# Reading a nanobody interface on a Mur ligase domain

The starting design was a 122-residue nanobody (VHH), modelled against a Mur ligase C-terminal domain-containing protein from Acinetobacter sp. 38-8. All structures and changes in binding described here were computed, and none was measured.

Target sequence: MRKFLKYNKQYTDVVAVFSMLADKDISSVTDLLKTTVKDWFIASLNVPRAAPLHQLHDALQGQQVYEYGNIQQAFEDVLKQSNNNQLILVCGSFHTLEAVWEYLEQCQ

Starting nanobody: QVQLVESGGGLVQAGGSLRLSCAASGSDFIVRYMGWYRQAPGKQRELVAVITSDGNTYYADSVEGRSTISSDNAKNTVYLQLSSLKPEDTAVYYCNAAVSYSSDPRRVDEYWGQGTQVTVSS

Folding the sequences together gives this model.
């Protein structure tokens, strides 16, 4: 999947729709992406083990962060403001991908 | 800009109690959550407690049962009550706040205080 996002387009920046479970090493994931991601669009997942917003934010010190009530709202706002020069990265957890996938199914 | 001012640190005997306060001030901001972190010499900074603007609280295992975080939302102030203090609680305690702005309510910025020393003697 990453290959397709890189092959045919030059992007000016990368934005991330991001969340994780509380018991994961969130900082290790965010440390890999901090130098690449310009803006972070986060929400706590609607599952019992979701990382609360303060935990996600702690792993994103020094980064530009936007908070939402759920991942679908975050993704929706990214779509409204994004342009063809931005890469949208949906990452952190299968639950994050699932929420975006459900949104995309509703739009069809 | 938001400024955080901590108070209440100092020297206390083991088994004692201490109350830390932190007030957030500035223009045109809304507190989303506030909390306390601490850093002992030679150790990484660690979470102590967080309270959200709607009253949810989160505690590190090391202080659960011995600490209470509370807030006065009208004053944008957070309090941390520590009891049954141990020498291991000796650290610099930092106030943290996450805020948003009416002009861009989705944007959240974090601010940190300068830290206040807590020293627990035997």
């Amino acid at each position: 999947m990453r290959k397709f996002l890189k092959y045919n387009k030059q992007y000016t920046d990368v934005v991330a729709v991001f969340s994780m479970l509380a018991d994961k090493d969130i900082s290790s994931v965010t440390d890999l992406l901090k130098t690449t991601v310009k803006d972070w669009f986060i929400a706590s997942l609607n599952v019992p083990r979701a990382a609360p917003l303060h935990q996600l934010h702690d792993a994103l010190q020094g980064q530009q962060v936007y908070e939402y009530g759920n991942i679908q709202q975050a993704f929706e706002d990214v779509l409204k403001q994004s342009n063809n020069n931005q890469l949208i990265l949906v990452c952190g957890s299968f639950h994050t991908l699932e929420a975006v996938w459900e949104y995309l199914e509703q739009c069809q | 800009q938001v400024q955080l001012v901590e108070s209440g640190g100092g020297l206390v005997q083991a088994g004692g109690s201490l109350r830390l306060s932190c007030a957030a001030s500035g223009s045109d901001f809304i507190v989303r959550y506030m909390g306390w972190y601490r850093q002992a010499p030679g150790k990484q900074r660690e979470l102590v407690a967080v309270i959200t603007s709607d009253g949810n609280t989160y505690y590190a295992d090391s202080v659960e049962g011995r600490s209470t975080i509370s807030s006065d939302n009208a004053k944008n102030t957070v309090y941390l009550q520590l009891s049954s203090l141990k020498p291991e609680d000796t650290a610099v305690y930092y106030c943290n706040a996450a805020v948003s702005y009416s002009s861009d309510p989705r944007r959240v910025d974090e601010y940190w205080g300068q830290g206040t020393q807590v020293t627990v003697s035997s």

Residues are numbered sequentially along each chain, without an antibody numbering scheme.

The nanobody sat across a helix and a neighbouring strand of the target. Its CDR3 loop ran along the strand, with Arg106 and Val108 making backbone hydrogen bonds to the target's Glu67 and Val65. From CDR1, Arg32 formed a salt bridge with that same glutamate. The binder's Tyr33, Val50 and Tyr58 gathered around His54 on the target helix, while its Tyr37 met the target's Asp58. Its Glu110 and Trp112 both hydrogen-bonded to the target's Gln61.

Each design was built from, and compared with, the best one so far, called the baseline.

## 1. R106I/R107S/V108T

Three consecutive CDR3 residues changed. Arg106 had lain against the target's Tyr66 and Tyr68, Arg107 against Tyr66, and Val108 against His57 and Glu67. Predicted binding with R106I/R107S/V108T worsened sharply.

No reliable bound arrangement emerged. Shorter side chains may have left the target's tyrosines uncovered, but the three effects could not be separated.

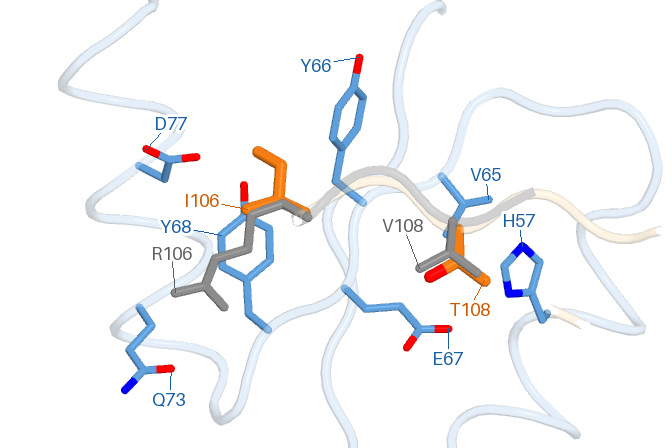
R106I and V108T overlaid on the earlier pose near target His57 and Val65 to Tyr68, with old side chains gray, new ones orange and target residues blue. Each close-up shows one of several predicted models, with close polar atoms joined by dashes; the text counts only contacts that most of the models share.

## 2. R32P/V50M

In CDR1, Arg32 had paired with the target's Glu67, and in CDR2, Val50 had touched its His54. The R32P/V50M variant was expected to bind much more weakly.

The model could not place it with confidence. Proline removes the charge and restricts the backbone, while methionine needs more room than valine, so either could have been responsible.

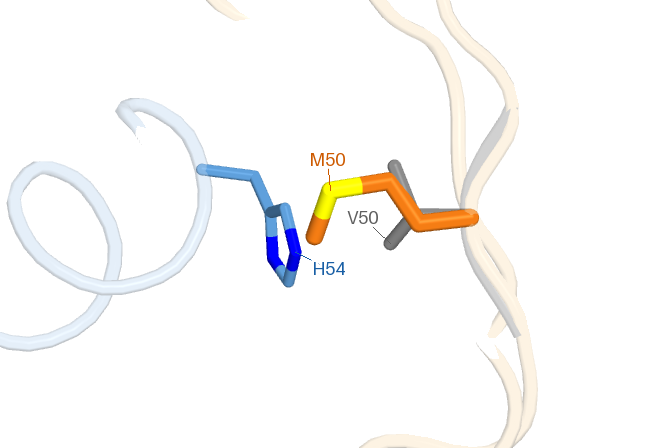
V50M overlaid on the earlier pose beside target His54.

## 3. Y58T/R106Q

The binder's Tyr58 had rested on the target's Pro52 and His54, and Arg106 on its two strand tyrosines. Against the baseline, the computed binding of Y58T/R106Q was judged far worse.

Its position on the target was uncertain. Losing an aromatic ring at the helix and a long cation at the strand plausibly weakened two patches at once.

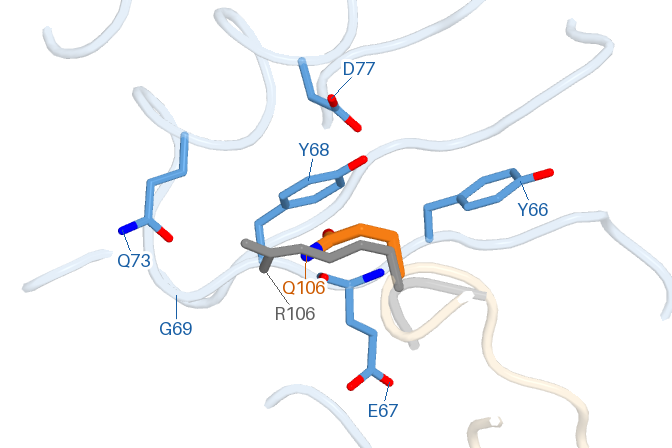
R106Q overlaid on the earlier pose near target Tyr66, Glu67 and Tyr68.

## 4. Y33V/Y58D/D104Q

Tyr33 in CDR1 had contacted the target's His54 and His57, hydrogen-bonding to the latter. The binder's Tyr58 had covered target Pro52 and His54, and Asp104 in CDR3 had only grazed target Tyr66. Y33V/Y58D/D104Q left the predicted hold on the target looser.

No dependable pose was found. The removal of two rings from around the histidines was a likely cause, although no change was isolated.

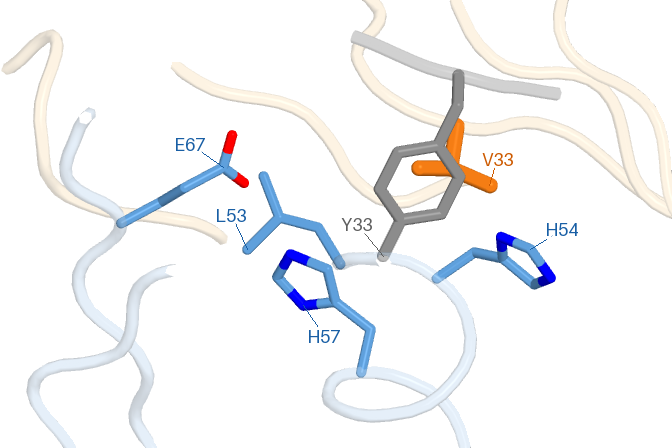
Y33V with target His54, His57 and Glu67.

## 5. R32L

This design changed only Arg32, the salt-bridge partner of the target's Glu67. Modelled binding with R32L fell steeply.

The complex was no longer well defined. Leucine, like the proline tried earlier, cannot pair with a carboxylate, which suggested that the positive charge mattered here.

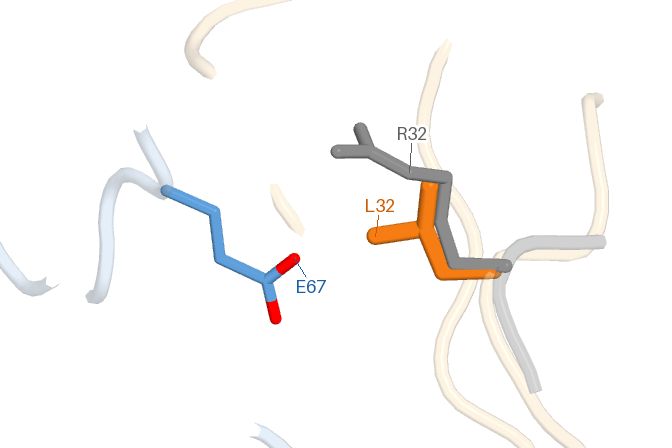
R32L overlaid on the earlier pose beside target Glu67.

## 6. Y33T

Threonine replaced Tyr33, which had touched both histidines of the target helix. The prediction for this variant was much poorer binding.

It had no convincing placement. Threonine keeps a hydroxyl but holds it close to the backbone, so it probably could neither reach the target's His57 nor replace the ring's surface.

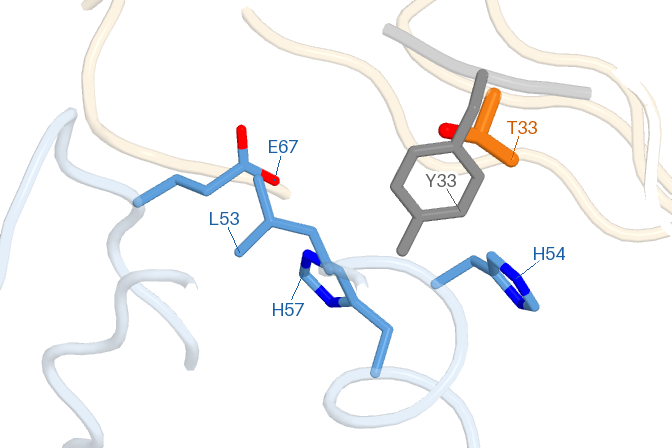
Y33T with target His54, His57 and Glu67.

## 7. Y33K

The same tyrosine, beside the target's His54 and His57, became lysine. Compared with the baseline, predicted binding was far weaker.

The pose was again unresolved. Lysine has length, and a charge that might suit the target's nearby Glu67, but it lacks a flat face. Together with the valine and threonine designs, this pointed to a need for tyrosine's shape.

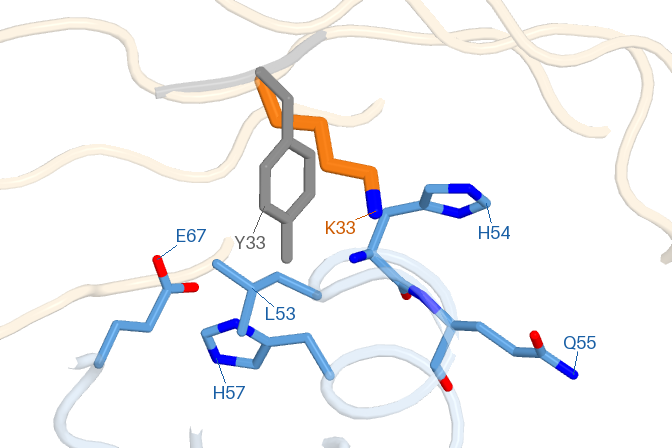
Y33K overlaid on the earlier pose near target His54, His57 and Glu67.

## 8. D28N/D104G

Asp28 in CDR1 had made no persistent contact, and Asp104 in CDR3 had just brushed the target's Tyr66. D28N/D104G tightened the computed hold on the target and became the baseline.

Neither new residue touched the target consistently, so direct contacts did not explain the gain. Removing two negative charges may have eased the approach to the target's Asp58 and Glu67, or glycine may have let CDR3 turn more comfortably.

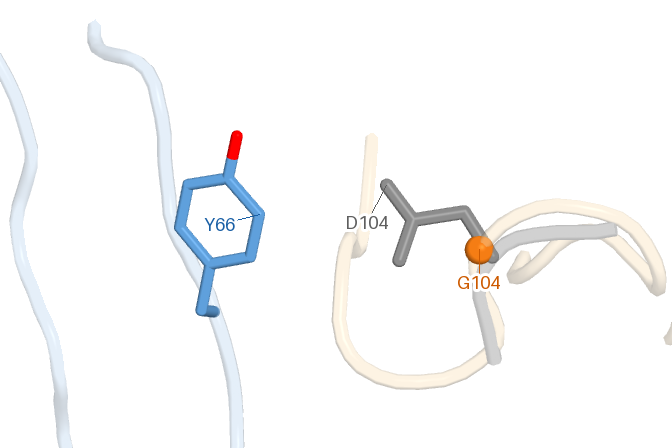
D104G near target Tyr66.

## 9. V50S/D109T/E110L

Val50 had touched the target's His54. In CDR3, Asp109 had skimmed its His57 and Gln64, and Glu110 now leaned on His57. Predicted binding with V50S/D109T/E110L dropped heavily.

No trustworthy complex resulted. This design also removed two acids, so lowering the negative charge was evidently no general recipe. The lost valine packing or the altered CDR3 could have accounted for the drop.

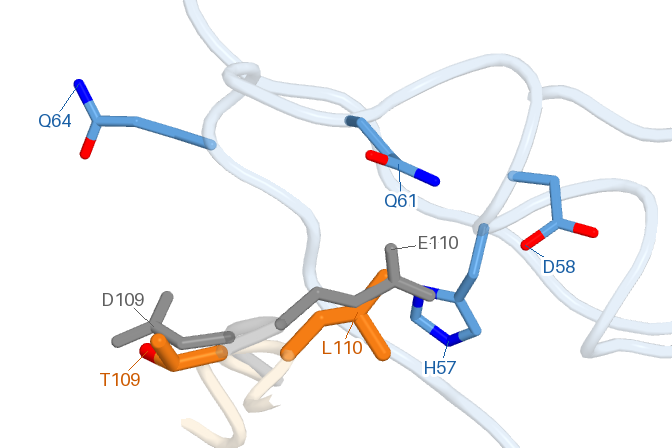
E110L and D109T with target His57, Asp58, Gln61 and Gln64.

## 10. Y58W

Tryptophan replaced Tyr58 in CDR2, where the ring had met the target's Pro52 and His54. This variant was predicted to bind less well.

Trp58 kept the contact with His54 but lost Pro52. A hydrogen bond that the baseline made from Tyr33 to the target's Glu67 also disappeared. The bulkier ring may have shifted the fit. With the smaller threonine and aspartate also appearing in weaker designs, tyrosine seemed the best match.

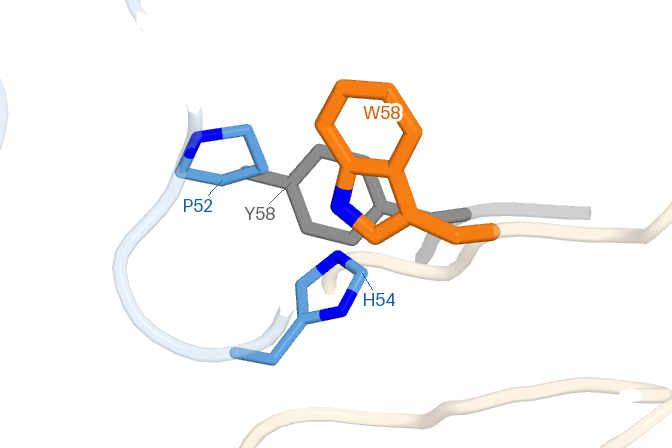
Y58W with target Pro52 and His54.

## 11. V31I/N56S/A98G

Val31, Asn56 and Ala98, one in each CDR, had no lasting contact with the target. Against the baseline, the modelled binding of V31I/N56S/A98G was judged better, and all three changes were carried forward.

The new residues also stayed clear of the target, but the interface rearranged. Framework Tyr37 gained hydrogen bonds to the target's Asp58 and Gln61. Tyr33 now packed against target His57, giving up its His54 contact and its hydrogen bonds to His57 and Glu67. The changes probably adjusted how the nanobody sat, though none could be credited alone.

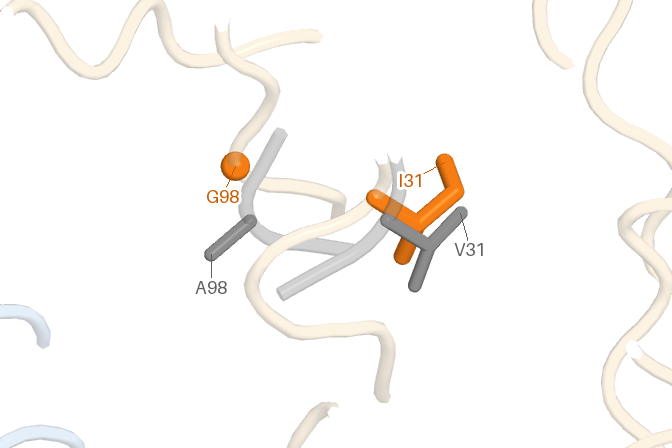
V31I and A98G, with no target residue close enough to draw.

## 12. R106I

In this baseline, Arg106 lay against the target's Tyr68 and shared a backbone hydrogen bond with its Glu67. R106I, now made alone, left the predicted grip far looser.

The model settled on no clear pose. Isoleucine has the same backbone groups, so the loss implicated the side chain. Arginine's long stem and flat, charged tip can lie along an aromatic ring in a way that isoleucine cannot.

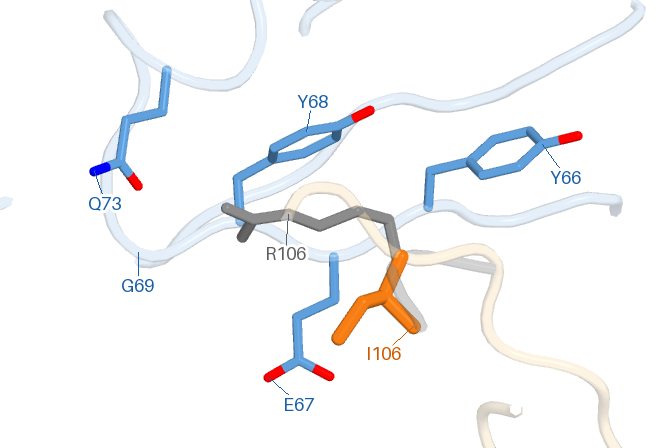
R106I with target Tyr66, Glu67 and Tyr68.

## 13. R106S

Serine next replaced the arginine beside the target's Glu67 and Tyr68. Computed binding with R106S deteriorated greatly.

Its placement was unreliable. Serine is polar and unlikely to clash, so crowding was a poor explanation. A loss of reach and charge fitted both this result and the isoleucine one.

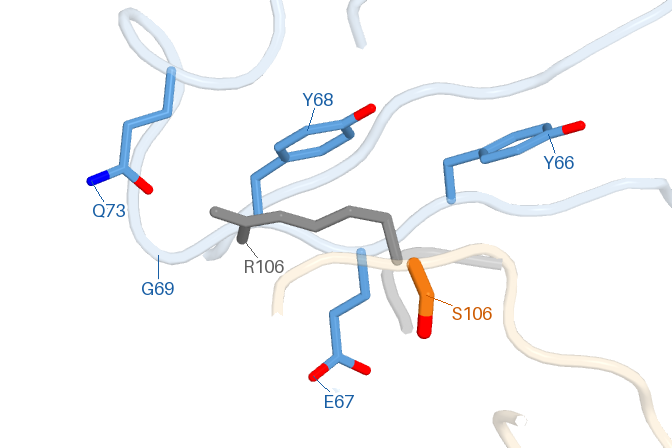
R106S overlaid on the earlier pose near target Glu67 and Tyr68.

## 14. Y33R/R106Y/V108S

Tyr33 had rested on the target's His57 and Arg106 on its Tyr68, while Val108 had nestled against target His57 and Glu67. This variant was expected to bind far less well.

No secure arrangement was found. Two of these positions had already proved sensitive to single changes, so the result said little about Val108 itself.

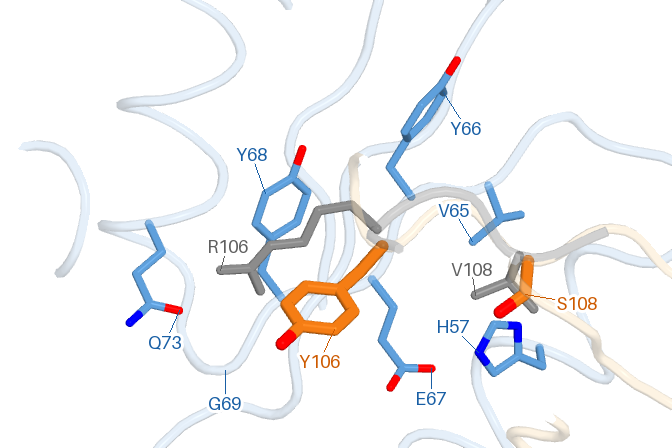
R106Y and V108S overlaid on the earlier pose near target His57 and Val65 to Tyr68.

## 15. Y33W/R107N/V108T

Tyr33 and Val108 had both contacted the target's His57. Arg107 had hydrogen-bonded to its Gln64 and lain against its Tyr66. Relative to the baseline, predicted binding was judged much worse.

The bound position remained in doubt. Keeping a ring at position 33 and a branched shape at 108 was not enough in this combination, but the shortening at 107 prevented a verdict on either.

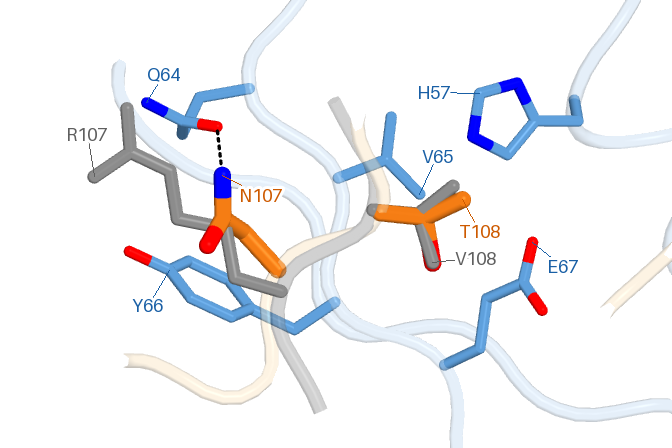
V108T and R107N with target His57 and Gln64 to Glu67.

## 16. T52P/R106S

Thr52 in CDR2 had made glancing contact with the target's His54, and Arg106 had met its Glu67 and Tyr68. T52P/R106S left the modelled hold much weaker.

No credible pose emerged. R106S alone had behaved the same way, so all that could be said of the proline was that it gave no rescue.

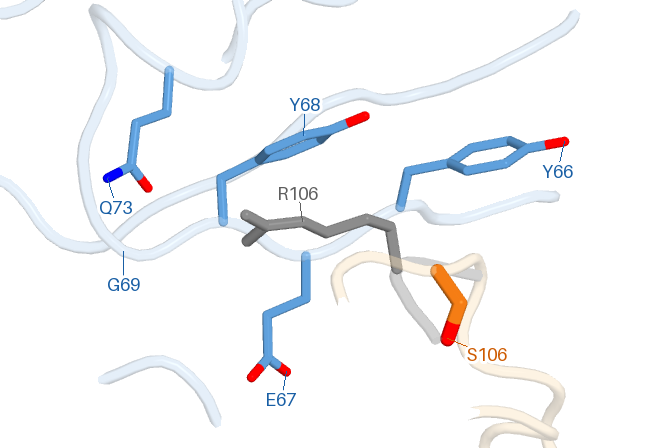
R106S overlaid on the earlier pose beside target Tyr66, Glu67 and Tyr68.

## 17. I30S

Ile30 in CDR1 had no regular contact with the target. Predicted binding with I30S improved, and this design became the baseline.

Ser30 did not engage the target either, but Arg106 gained a further hydrogen bond to the backbone of the target's Glu67. A small polar residue may have let the loops settle differently, although the contacts did not show how the effect reached CDR3.

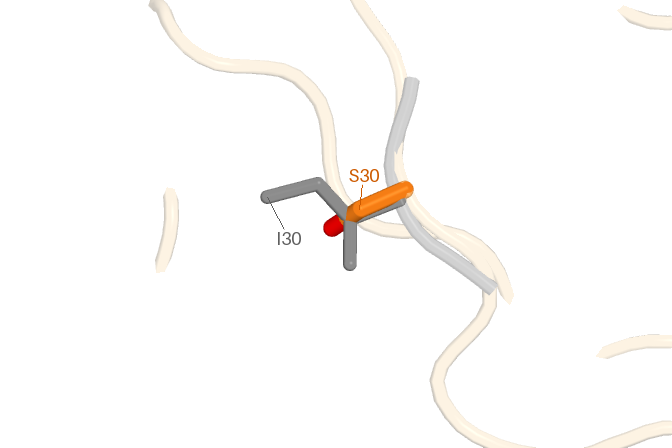
I30S, with no target residue close enough to draw.

## 18. R106F

Phenylalanine replaced Arg106, which now combined packing on the target's Tyr68 with hydrogen bonding to the Glu67 backbone. The variant was predicted to bind much more poorly.

It could not be positioned reliably. Phenylalanine could in principle stack on tyrosine, but its side chain carries no charge and donates no hydrogen bonds. Arginine's combination of reach, charge and donors appeared to be what every replacement had lacked.

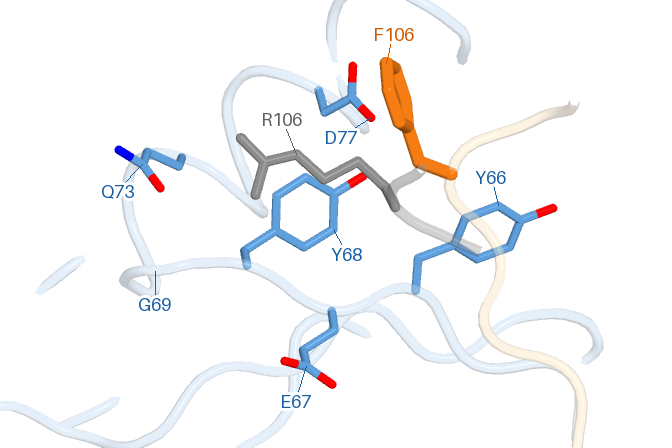
R106F overlaid on the earlier pose near target Glu67 and Tyr68.

## 19. R107G

Glycine replaced Arg107, which had hydrogen-bonded to the target's Gln64 and packed against both Gln64 and Tyr66. Against the baseline, computed binding was judged far worse.

The model gave no firm pose. Glycine removes the whole side chain and may also loosen the loop. Serine and asparagine had appeared here in weaker designs too, consistent with a need for a long side chain.

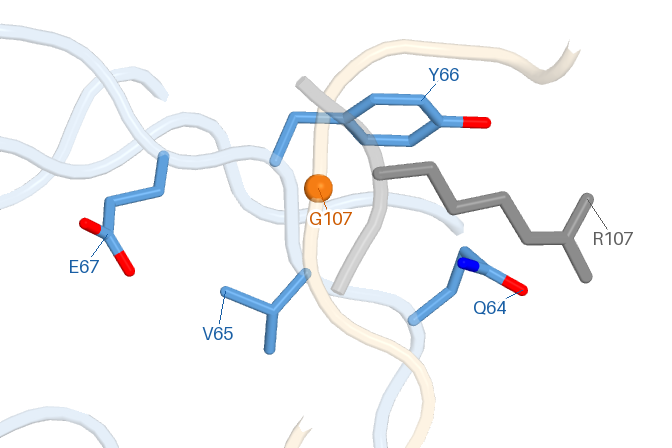
R107G overlaid on the earlier pose near target Gln64 and Tyr66.

## What the target favored

The best design was design 17, carrying D28N/I30S/V31I/N56S/A98G/D104G. It was predicted to bind far better than the start, with a moderately confident interface.

Final nanobody: QVQLVESGGGLVQAGGSLRLSCAASGSNFSIRYMGWYRQAPGKQRELVAVITSDGSTYYADSVEGRSTISSDNAKNTVYLQLSSLKPEDTAVYYCNAGVSYSSGPRRVDEYWGQGTQVTVSS

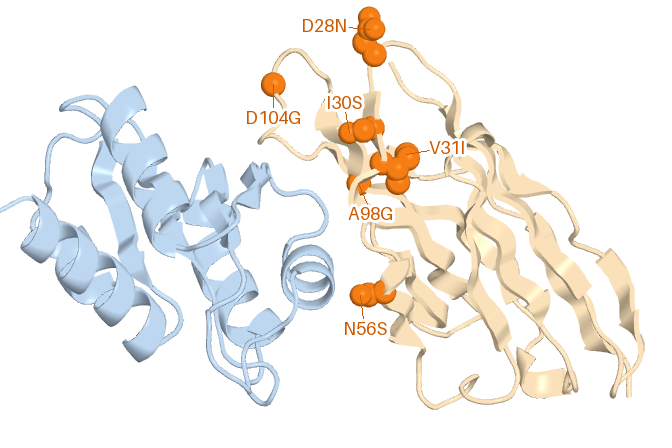
The whole final complex, with the target pale blue, the binder pale orange and the side chains that differ from the start as orange spheres.

Along the target strand, the predictions favored three binder arginines: Arg32 pairing with Glu67, Arg106 lying on Tyr68 and bonding to the Glu67 backbone, and Arg107 spanning Gln64 and Tyr66. At the helix, they favored the binder's Tyr33 against His57 and its Tyr58 against His54. Single changes supported all five positions.

The evidence was thinner for the binder's compact Val50 at target His54, its Val108 at His57 and the strand, and its Glu110 at the Gln61 to Gly62 loop, since these changed only in combinations. Framework Tyr37, bonding to target Asp58 and Gln61, and Trp112, resting on Gln61, were never varied.

The predictions argued against shortening or neutralizing the three arginines, removing the ring at position 33 or enlarging the one at 58. They favored keeping the contacting side chains and adjusting the loop residues around them, because every gain came from positions with little or no direct contact with the target.